Fitting a nanobody to an Aneurinibacillus exonuclease domain

This site asks a binder to do several kinds of chemistry at once. Backbone groups along a strand need hydrogen-bond partners, nonpolar side chains need cover, and nearby carboxylates resist burial unless something replaces their water. The target is an exonuclease domain-containing protein from Aneurinibacillus, and the binder is a 126-residue nanobody. Every structure and binding effect here is predicted by computation, not measured.

Target: MKHITTNWYKEKPVLDPQLIKEIQCMTETVREQAYPDRHLRNMRFIIFDTETTGFHPYAGDEIISIGAVIIENGQIQENNFFHEYICPTVSIPPVVTKLTGITDNDVQNAPPPLPVLHKFLHFIGENYLVAHCADFDMNFLNSKLKKLCKTKLYNPVIDTMTLAYHLLPTNKSYGLDMLLKQHEIKVEGRHTALGDAVMTADLYVRFIEELERRGIHTLHSLESYIKSMHLLRRRTESGYASL

Starting nanobody: QVQLQESGGGLVMTGGSLRLSCAVSGRSLDRYIMAWFRQAPGKEREFVSGMVMSGLLSYSADSVKDRFTISRDKTKNTVYLQMNSLKPEDTAVYYCAALGLGSTGTLDELNPYYYWGQGTQVTVSS

Here is the predicted structure of the unmutated complex.
Amino acid sequence: MKHITTNWYKEKPVLDPQLIKEIQCMTETVREQAYPDRHLRNMRFIIFDTETTGFHPYAGDEIISIGAVIIENGQIQENNFFHEYICPTVSIPPVVTKLTGITDNDVQNAPPPLPVLHKFLHFIGENYLVAHCADFDMNFLNSKLKKLCKTKLYNPVIDTMTLAYHLLPTNKSYGLDMLLKQHEIKVEGRHTALGDAVMTADLYVRFIEELERRGIHTLHSLESYIKSMHLLRRRTESGYASL
Amino acid sequence: QVQLQESGGGLVMTGGSLRLSCAVSGRSLDRYIMAWFRQAPGKEREFVSGMVMSGLLSYSADSVKDRFTISRDKTKNTVYLQMNSLKPEDTAVYYCAALGLGSTGTLDELNPYYYWGQGTQVTVSS
């Protein structure tokens, strides 16, 4: 079938009250979670990425795919992954299709957001999340969770762009392409949610190794490192501009 | 729709090597999660090796991970299973299987795979 009916993407999402309730319970459970200090290489991390119809989650742009993998004991779990398309309420702009390879045909029979978010919350559990430029992805996820379920993700989040900013202070940029090239990570599946999640996971493993070389072995020491380095760079930039 | 066609099976001596091919037609293999399964006489179909066609993840069953390698050739739209150091217990019909992207799961579960080839016989003699 070479044509799609013009109205398929304008249907309102089906809102299952039981899924909403389960999502709310899962997010509240995470909200109440305490995270004791642990050695980074003994932790479980969920590395994820999203593809979207645009840049503005609160101005009508929507998630169209989520990809995720698990790091456990310092290694990517290669047999276990999350990858789902999500049916949007708008057609996918051609520029997005050119970049991501995702077409209206890919998503027209995909589930609406609510079931996919429910599956995603099960996949991530209470674990730390990792993403490159994580605020972007979290804003898109939380936009849908707030709109549909009146909740949000409470999982703590590590941003590999932030780590790169502090670990590689002489870099001119911290985009994923630059960092992949710099670390000689094989680029495969770029601009797919699962592909980008896997490459970000490879980058994150390398950053954990570098942190260990700097004597940063545990979750709380990593958090302290990030705080200290943010403060230092802000003071330098502020003092410099004041002069 | 996608169609899968296995080839490369045959008779081989213990310790020998064989390369199976799975030609994918209808759509680019980039759009699928690809796996090899096998079924020995009187046994259930079991996972052998799989890959996500974004090219980043691959996984092989413990019984074969040191001996079998899954790979692909995007220009030929073909998935391969290189089988080395073959043993009589590797005797089975080998099936290529595919699952569309937009599926969550584990590579080694039978039930998610929707598309299946007809199979190719591998026989390992003593």

Numbering is sequential along each chain, not by an antibody scheme. Initially, the binder's CDR3 loop runs alongside target residues 79 to 85, CDR2 reaches target Phe81, Glu188 and Val198, and CDR1 forms a salt bridge with target Asp106. All replacements are in the binder, and each mutant is compared with its parent, the best design so far.

1. Basically, Gly55Val pushes predicted binding upward. The CDR2 glycine has no lasting contact, whereas valine rests against target Gly195, while binder Leu56 trades target Gly195 and Val198 for Lys186. A target glycine leaves room for a close approach, which a compact nonpolar side chain probably exploits. This mutant becomes the parent.

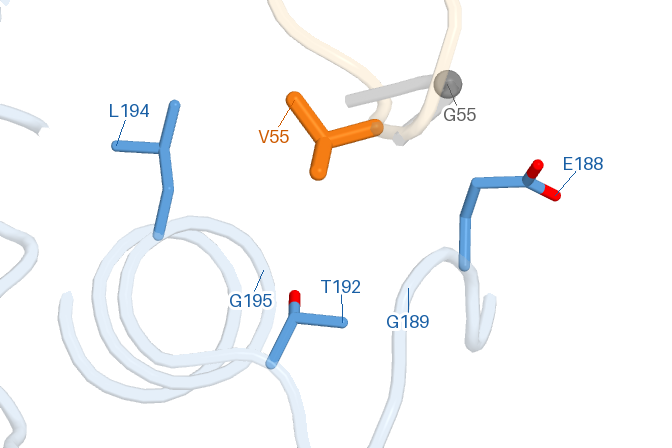
Gly55Val near target Leu194 and Gly195, with the old side chain gray, the new one orange and target residues blue. These views use one predicted model apiece and draw its polar contacts as dashes; the discussion ignores those that don't recur across predictions.

2. The Val52Leu/Leu56Ser variant shows greatly reduced predicted binding. In the parent's CDR2, Val52 touches target Phe81 and Leu194, and Leu56 lies against target Lys186 and Glu188. The mutant cannot be placed reliably. Leucine may crowd the first spot, or serine may leave the second uncovered. Both are discarded.

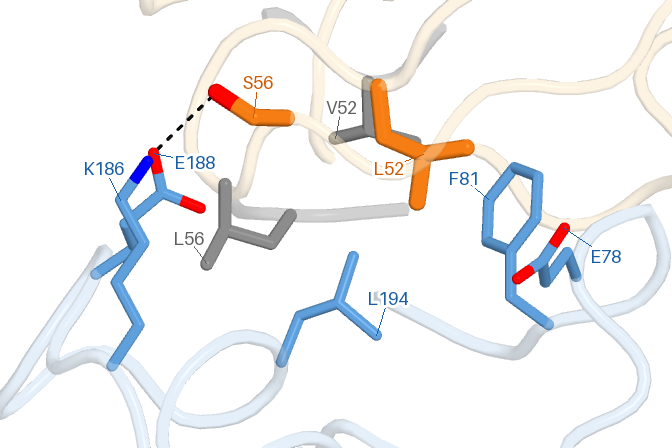
Val52Leu/Leu56Ser with target Phe81, Lys186, Glu188 and Leu194.

3. The Leu101Tyr/Leu107Ala mutant is predicted to bind far less tightly than the parent. In CDR3, Leu101 meets target His83, while Leu107 covers target Asn79 and Phe81 and bonds to the Asn79 backbone. No dependable binding geometry emerges afterward. Tyrosine's bulk or alanine's smaller surface could be responsible, and the parent stays.

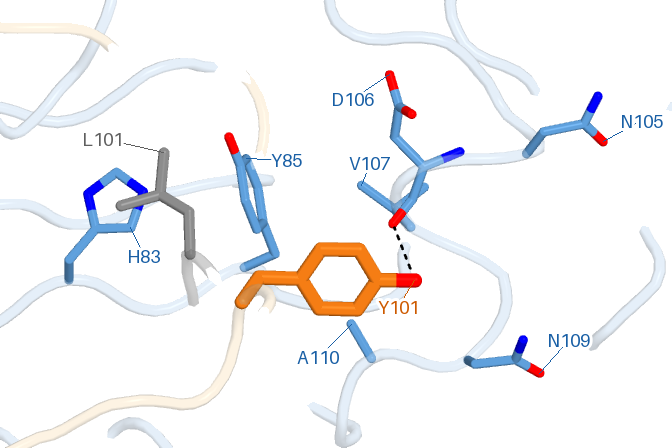
Leu101Tyr near target His83, Tyr85 and Asp106.

4. Within the binder, Val55Ile/Gly102Arg decreases predicted affinity. Isoleucine keeps valine's contact with target Gly195 and adds Leu194. In CDR3, Gly102's backbone bond to target His83 gives way to an arginine that touches target Tyr85 and bonds to the Asp106 backbone; binder Leu101 now bonds to His83. These plausible contacts do not explain the decline, and neither replacement is kept.

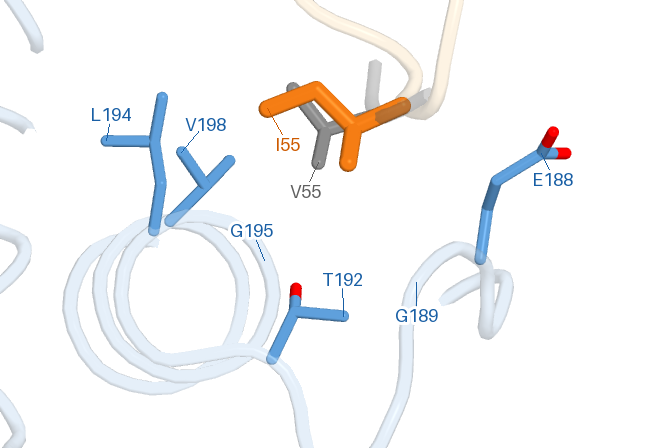
Val55Ile near target Thr192, Leu194 and Gly195.

5. Leu57Pro/Asp108Phe pushes predicted binding sharply downward. Leu57 in CDR2 spans target Glu78, Phe81 and Val198, while Asp108 in CDR3 only grazes target Asn79. The mutant's placement is too uncertain to give contacts. Proline shortens the nonpolar reach and constrains the backbone, and phenylalanine brings a large ring to a polar spot, so either may be harmful. The parent stays.

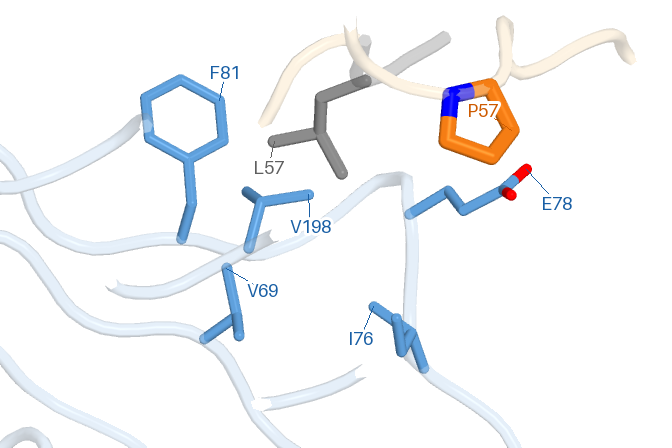
Leu57Pro, overlaid on the parent's pose, near target Glu78, Phe81 and Val198.

6. The Gly105Glu/Leu107Gln variant shows much weaker predicted binding, with no trustworthy docking arrangement. In the parent, Gly105 pairs backbone to backbone with target Phe81, and Leu107 lies against that residue and target Asn79. Polar side chains may be costly to bury here. Both mutants lacking Leu107 fare badly, suggesting that it matters, although each carries another replacement. This pair is dropped.

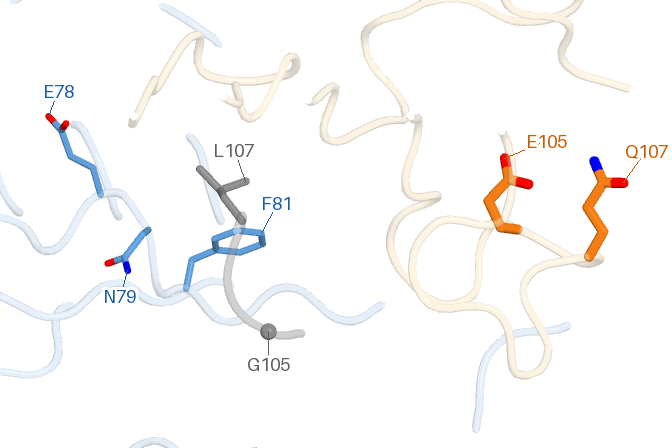
Gly105Glu/Leu107Gln, overlaid on the parent's pose, near target Glu78, Asn79 and Phe81.

7. The Ser103Arg/Gly105Thr complex is predicted to be tighter than the parent's. Ser103 pairs with the backbone of target His83, whereas arginine only brushes target His83, Glu84 and Asn109. Thr105 retains glycine's backbone bond to target Phe81 and adds side-chain contact with Phe81 and Phe82, and binder Asp108 gains a bond to target Asn79. Threonine's branched shape suits an extended strand, which may help, though its contribution is not isolated. Both replacements are carried forward.

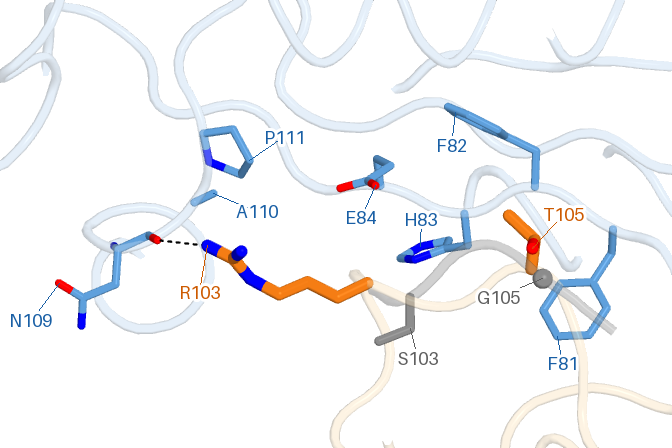
Ser103Arg/Gly105Thr along target Phe81, Phe82, His83 and Glu84.

8. Ser54Phe/Asp108Ser leaves predicted affinity about the same. In CDR2, phenylalanine preserves serine's backbone bond to target Gly189 and adds contact with target Thr192 and Leu194. Ser108 bonds to target Asn79 as aspartate does, and also through its backbone. The extra contacts bring no net benefit, so the parent stays.

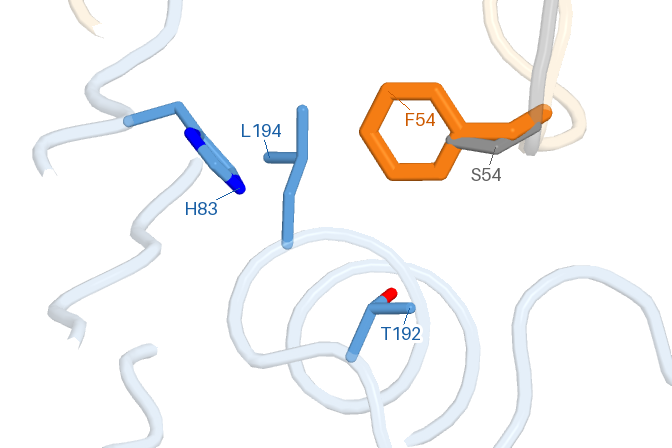
Ser54Phe near target His83, Thr192 and Leu194.

9. Basically, Ile33Gly sends predicted binding steeply downward. This CDR1 isoleucine touches target Phe81, and glycine reaches nothing. Binder Thr104 also shifts from target Phe81 toward Phe82 and Glu84, and Thr105 loses its backbone bond to Phe81. Removing the side chain probably leaves a gap and loosens support for CDR3. Ile33 is retained.

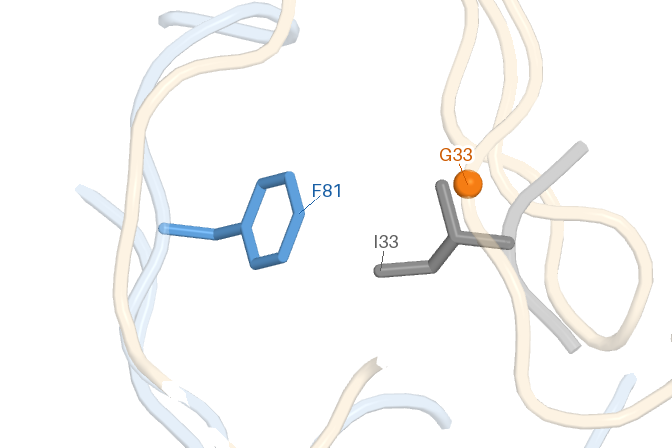
Ile33Gly beside target Phe81.

10. The Leu101Pro variant shows reduced predicted binding. Leucine rests on target His83, but proline meets Tyr85 instead, and binder Ile33 loses touch with target Phe81. Proline's short, rigid ring may reshape CDR3 and cover the histidine less well. Leucine stays.

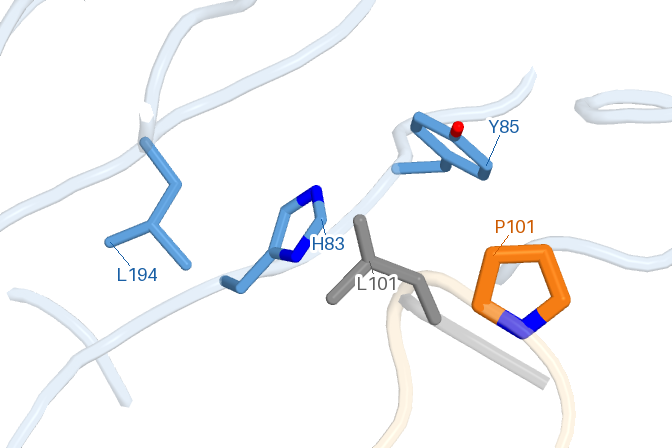
Leu101Pro near target His83, Tyr85 and Leu194.

11. The Tyr59Ser/Gly102Ala mutant is expected to bind less tightly than the parent. Serine still reaches target Asn79 from CDR2, though it offers less surface than tyrosine. Gly102 skims target His83, Glu84 and Tyr85, and alanine skims only His83. Lost aromatic surface or reduced loop freedom could account for the result. Neither replacement is kept.

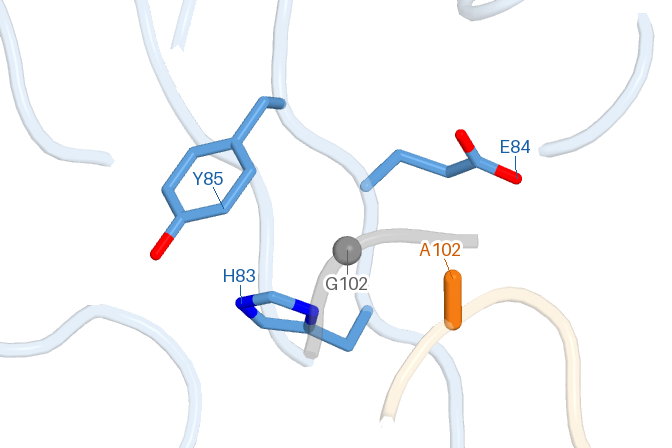
Gly102Ala near target His83, Glu84 and Tyr85.

12. Within the binder, Leu56Gln/Gly102Lys lowers predicted affinity. Glutamine keeps leucine's contact with target Glu188 but not Lys186. Lysine, like glycine, only skirts target His83 through Tyr85, and binder Asp108 loses its bond to target Asn79. Position 102 may need glycine's flexibility, since arginine, alanine and lysine all appear in weaker mutants, but none is tested alone. The parent stays.

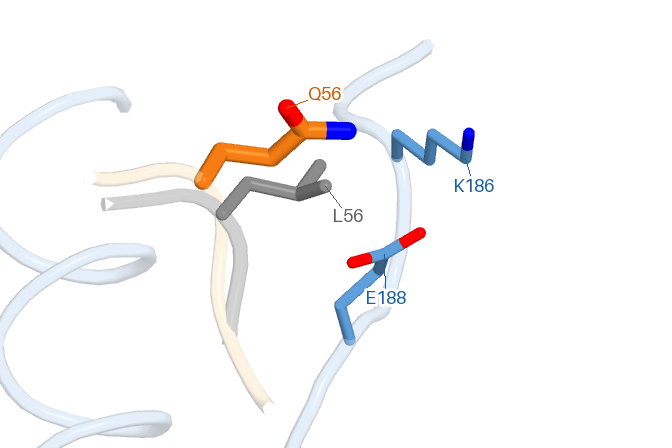
Leu56Gln beside target Lys186 and Glu188.

13. Arg31Lys/Asp108Ser pushes predicted binding upward. In CDR1, lysine keeps arginine's salt bridge with target Asp106 and adds a bond to the backbone of target Gly101. Ser108 again adds a backbone bond to target Asn79. Binder Thr104 pairs with target His83, while Thr105 loses its bond to target Phe81. Ser108 also appears in the neutral mutant 8, hinting at a role for lysine, but the partners differ and credit remains uncertain. Both are carried forward.

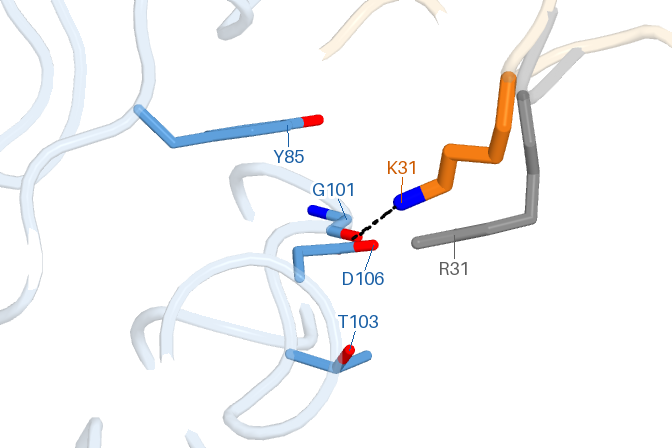
Arg31Lys near target Tyr85, Gly101 and Asp106.

14. The Tyr32Leu/Gly100Asp variant shows improved predicted binding. Neither position, in CDR1 and CDR3 respectively, makes a persistent target contact before or after. The contacts therefore offer no explanation, although a change in loop shape is possible. This mutant becomes the parent.

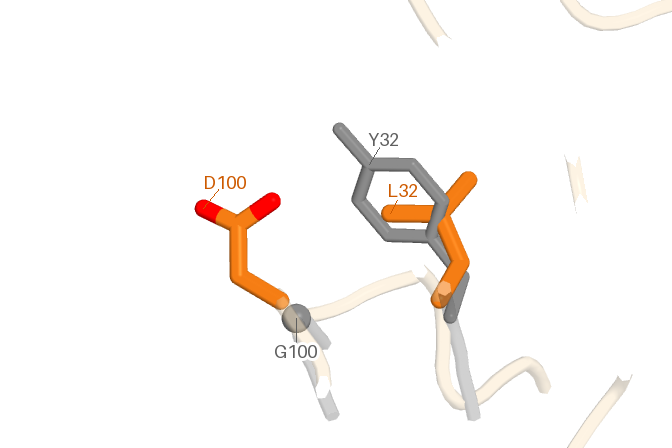
Tyr32Leu/Gly100Asp, with no target residue close enough to draw.

15. The Leu110Ile/Pro112Leu complex is predicted to be tighter than the parent's. Both CDR3 positions remain without steady target contact. Elsewhere, binder Gly102 bonds to target His83, Arg103 settles against target Glu84, and Thr106 bonds to the target Asn79 backbone. Binder Ile33 loses target Phe81, and Leu107 loses its backbone pairing with Asn79. The replacements may act indirectly by resettling the loop, and both are kept.

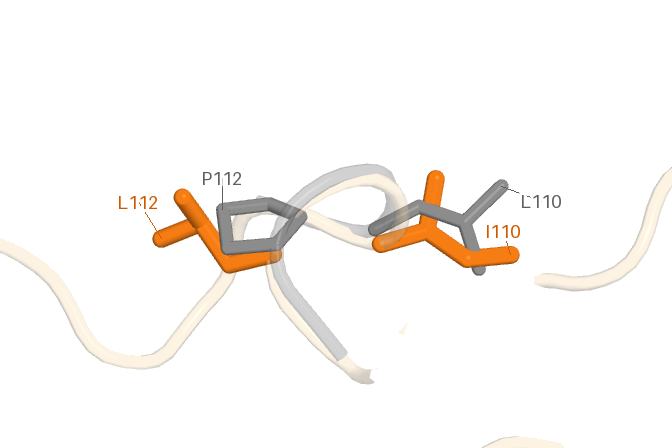
Leu110Ile/Pro112Leu, with no target residue close enough to draw.

16. Within the binder, Asp30Ser/Leu99Lys increases predicted affinity. Neither the CDR1 nor the CDR3 position holds a target contact in either form. The pair makes the binder more positive, which might suit the site's carboxylates, but no direct interaction accounts for the gain. Both are kept.

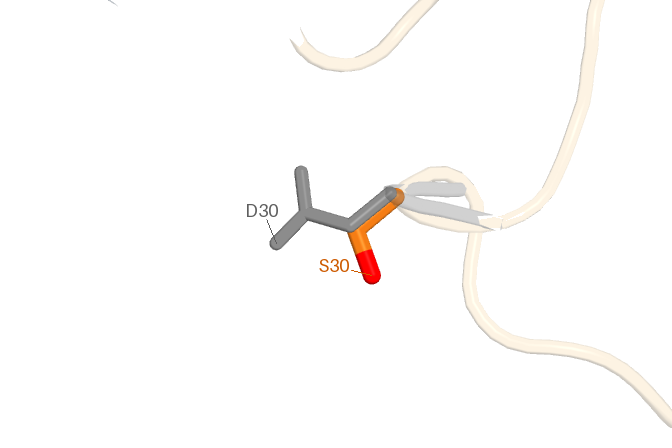
Asp30Ser, with no target residue close enough to draw.

Mutant 16 is the best design overall, with a confidently modelled interface and far better predicted binding than the starting nanobody.

Final nanobody: QVQLQESGGGLVMTGGSLRLSCAVSGRSLSKLIMAWFRQAPGKEREFVSGMVMSVLLSYSADSVKDRFTISRDKTKNTVYLQMNSLKPEDTAVYYCAAKDLGRTTTLSEINLYYYWGQGTQVTVSS

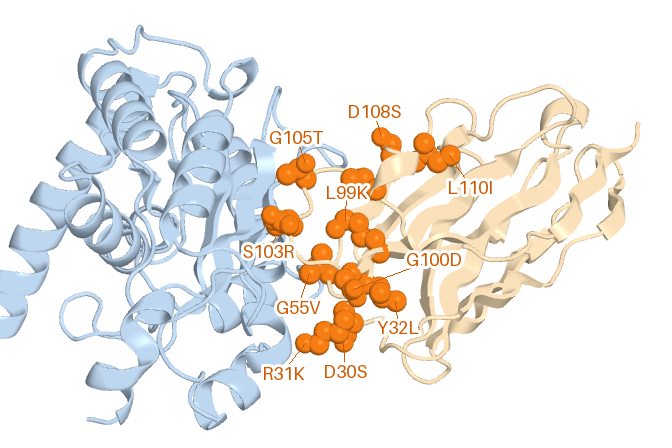
The final complex, with the target pale blue, the binder pale orange and side chains that differ from the start shown as orange spheres.

The predictions favor a CDR3 that hydrogen-bonds along target Asn79 to His83, using binder Gly102, Thr104, Thr105, Thr106, Leu107 and Ser108, with Leu101 covering the histidine. They also favor nonpolar side chains around target Phe81, Leu194, Gly195 and Val198, supplied by binder Val52, Val55, Leu57 and Leu107. Binder Ile33 appears important too, perhaps as structural support, since its direct contact is absent from the final model.

At the margins, binder Leu56 lies against target Lys186 and Glu188, Tyr59 against target Glu78 and Asn79, and Ser54 bonds to the target Gly189 backbone. Positive side chains meet the acids: binder Lys31 pairs with target Asp106, and framework Arg72 and Lys74 with target Glu188. Binder Arg103 touches target Glu84 but sits near the like charge of target Lys119.

The clearest things to avoid, according to the predictions, are glycine at binder position 33 and proline at 101. Paired replacements also caution against shrinking or adding polarity to Leu56 and Leu107, proline at 57, and any side chain at 102. Loop positions away from the target are worth varying, since they can improve predicted binding without touching it.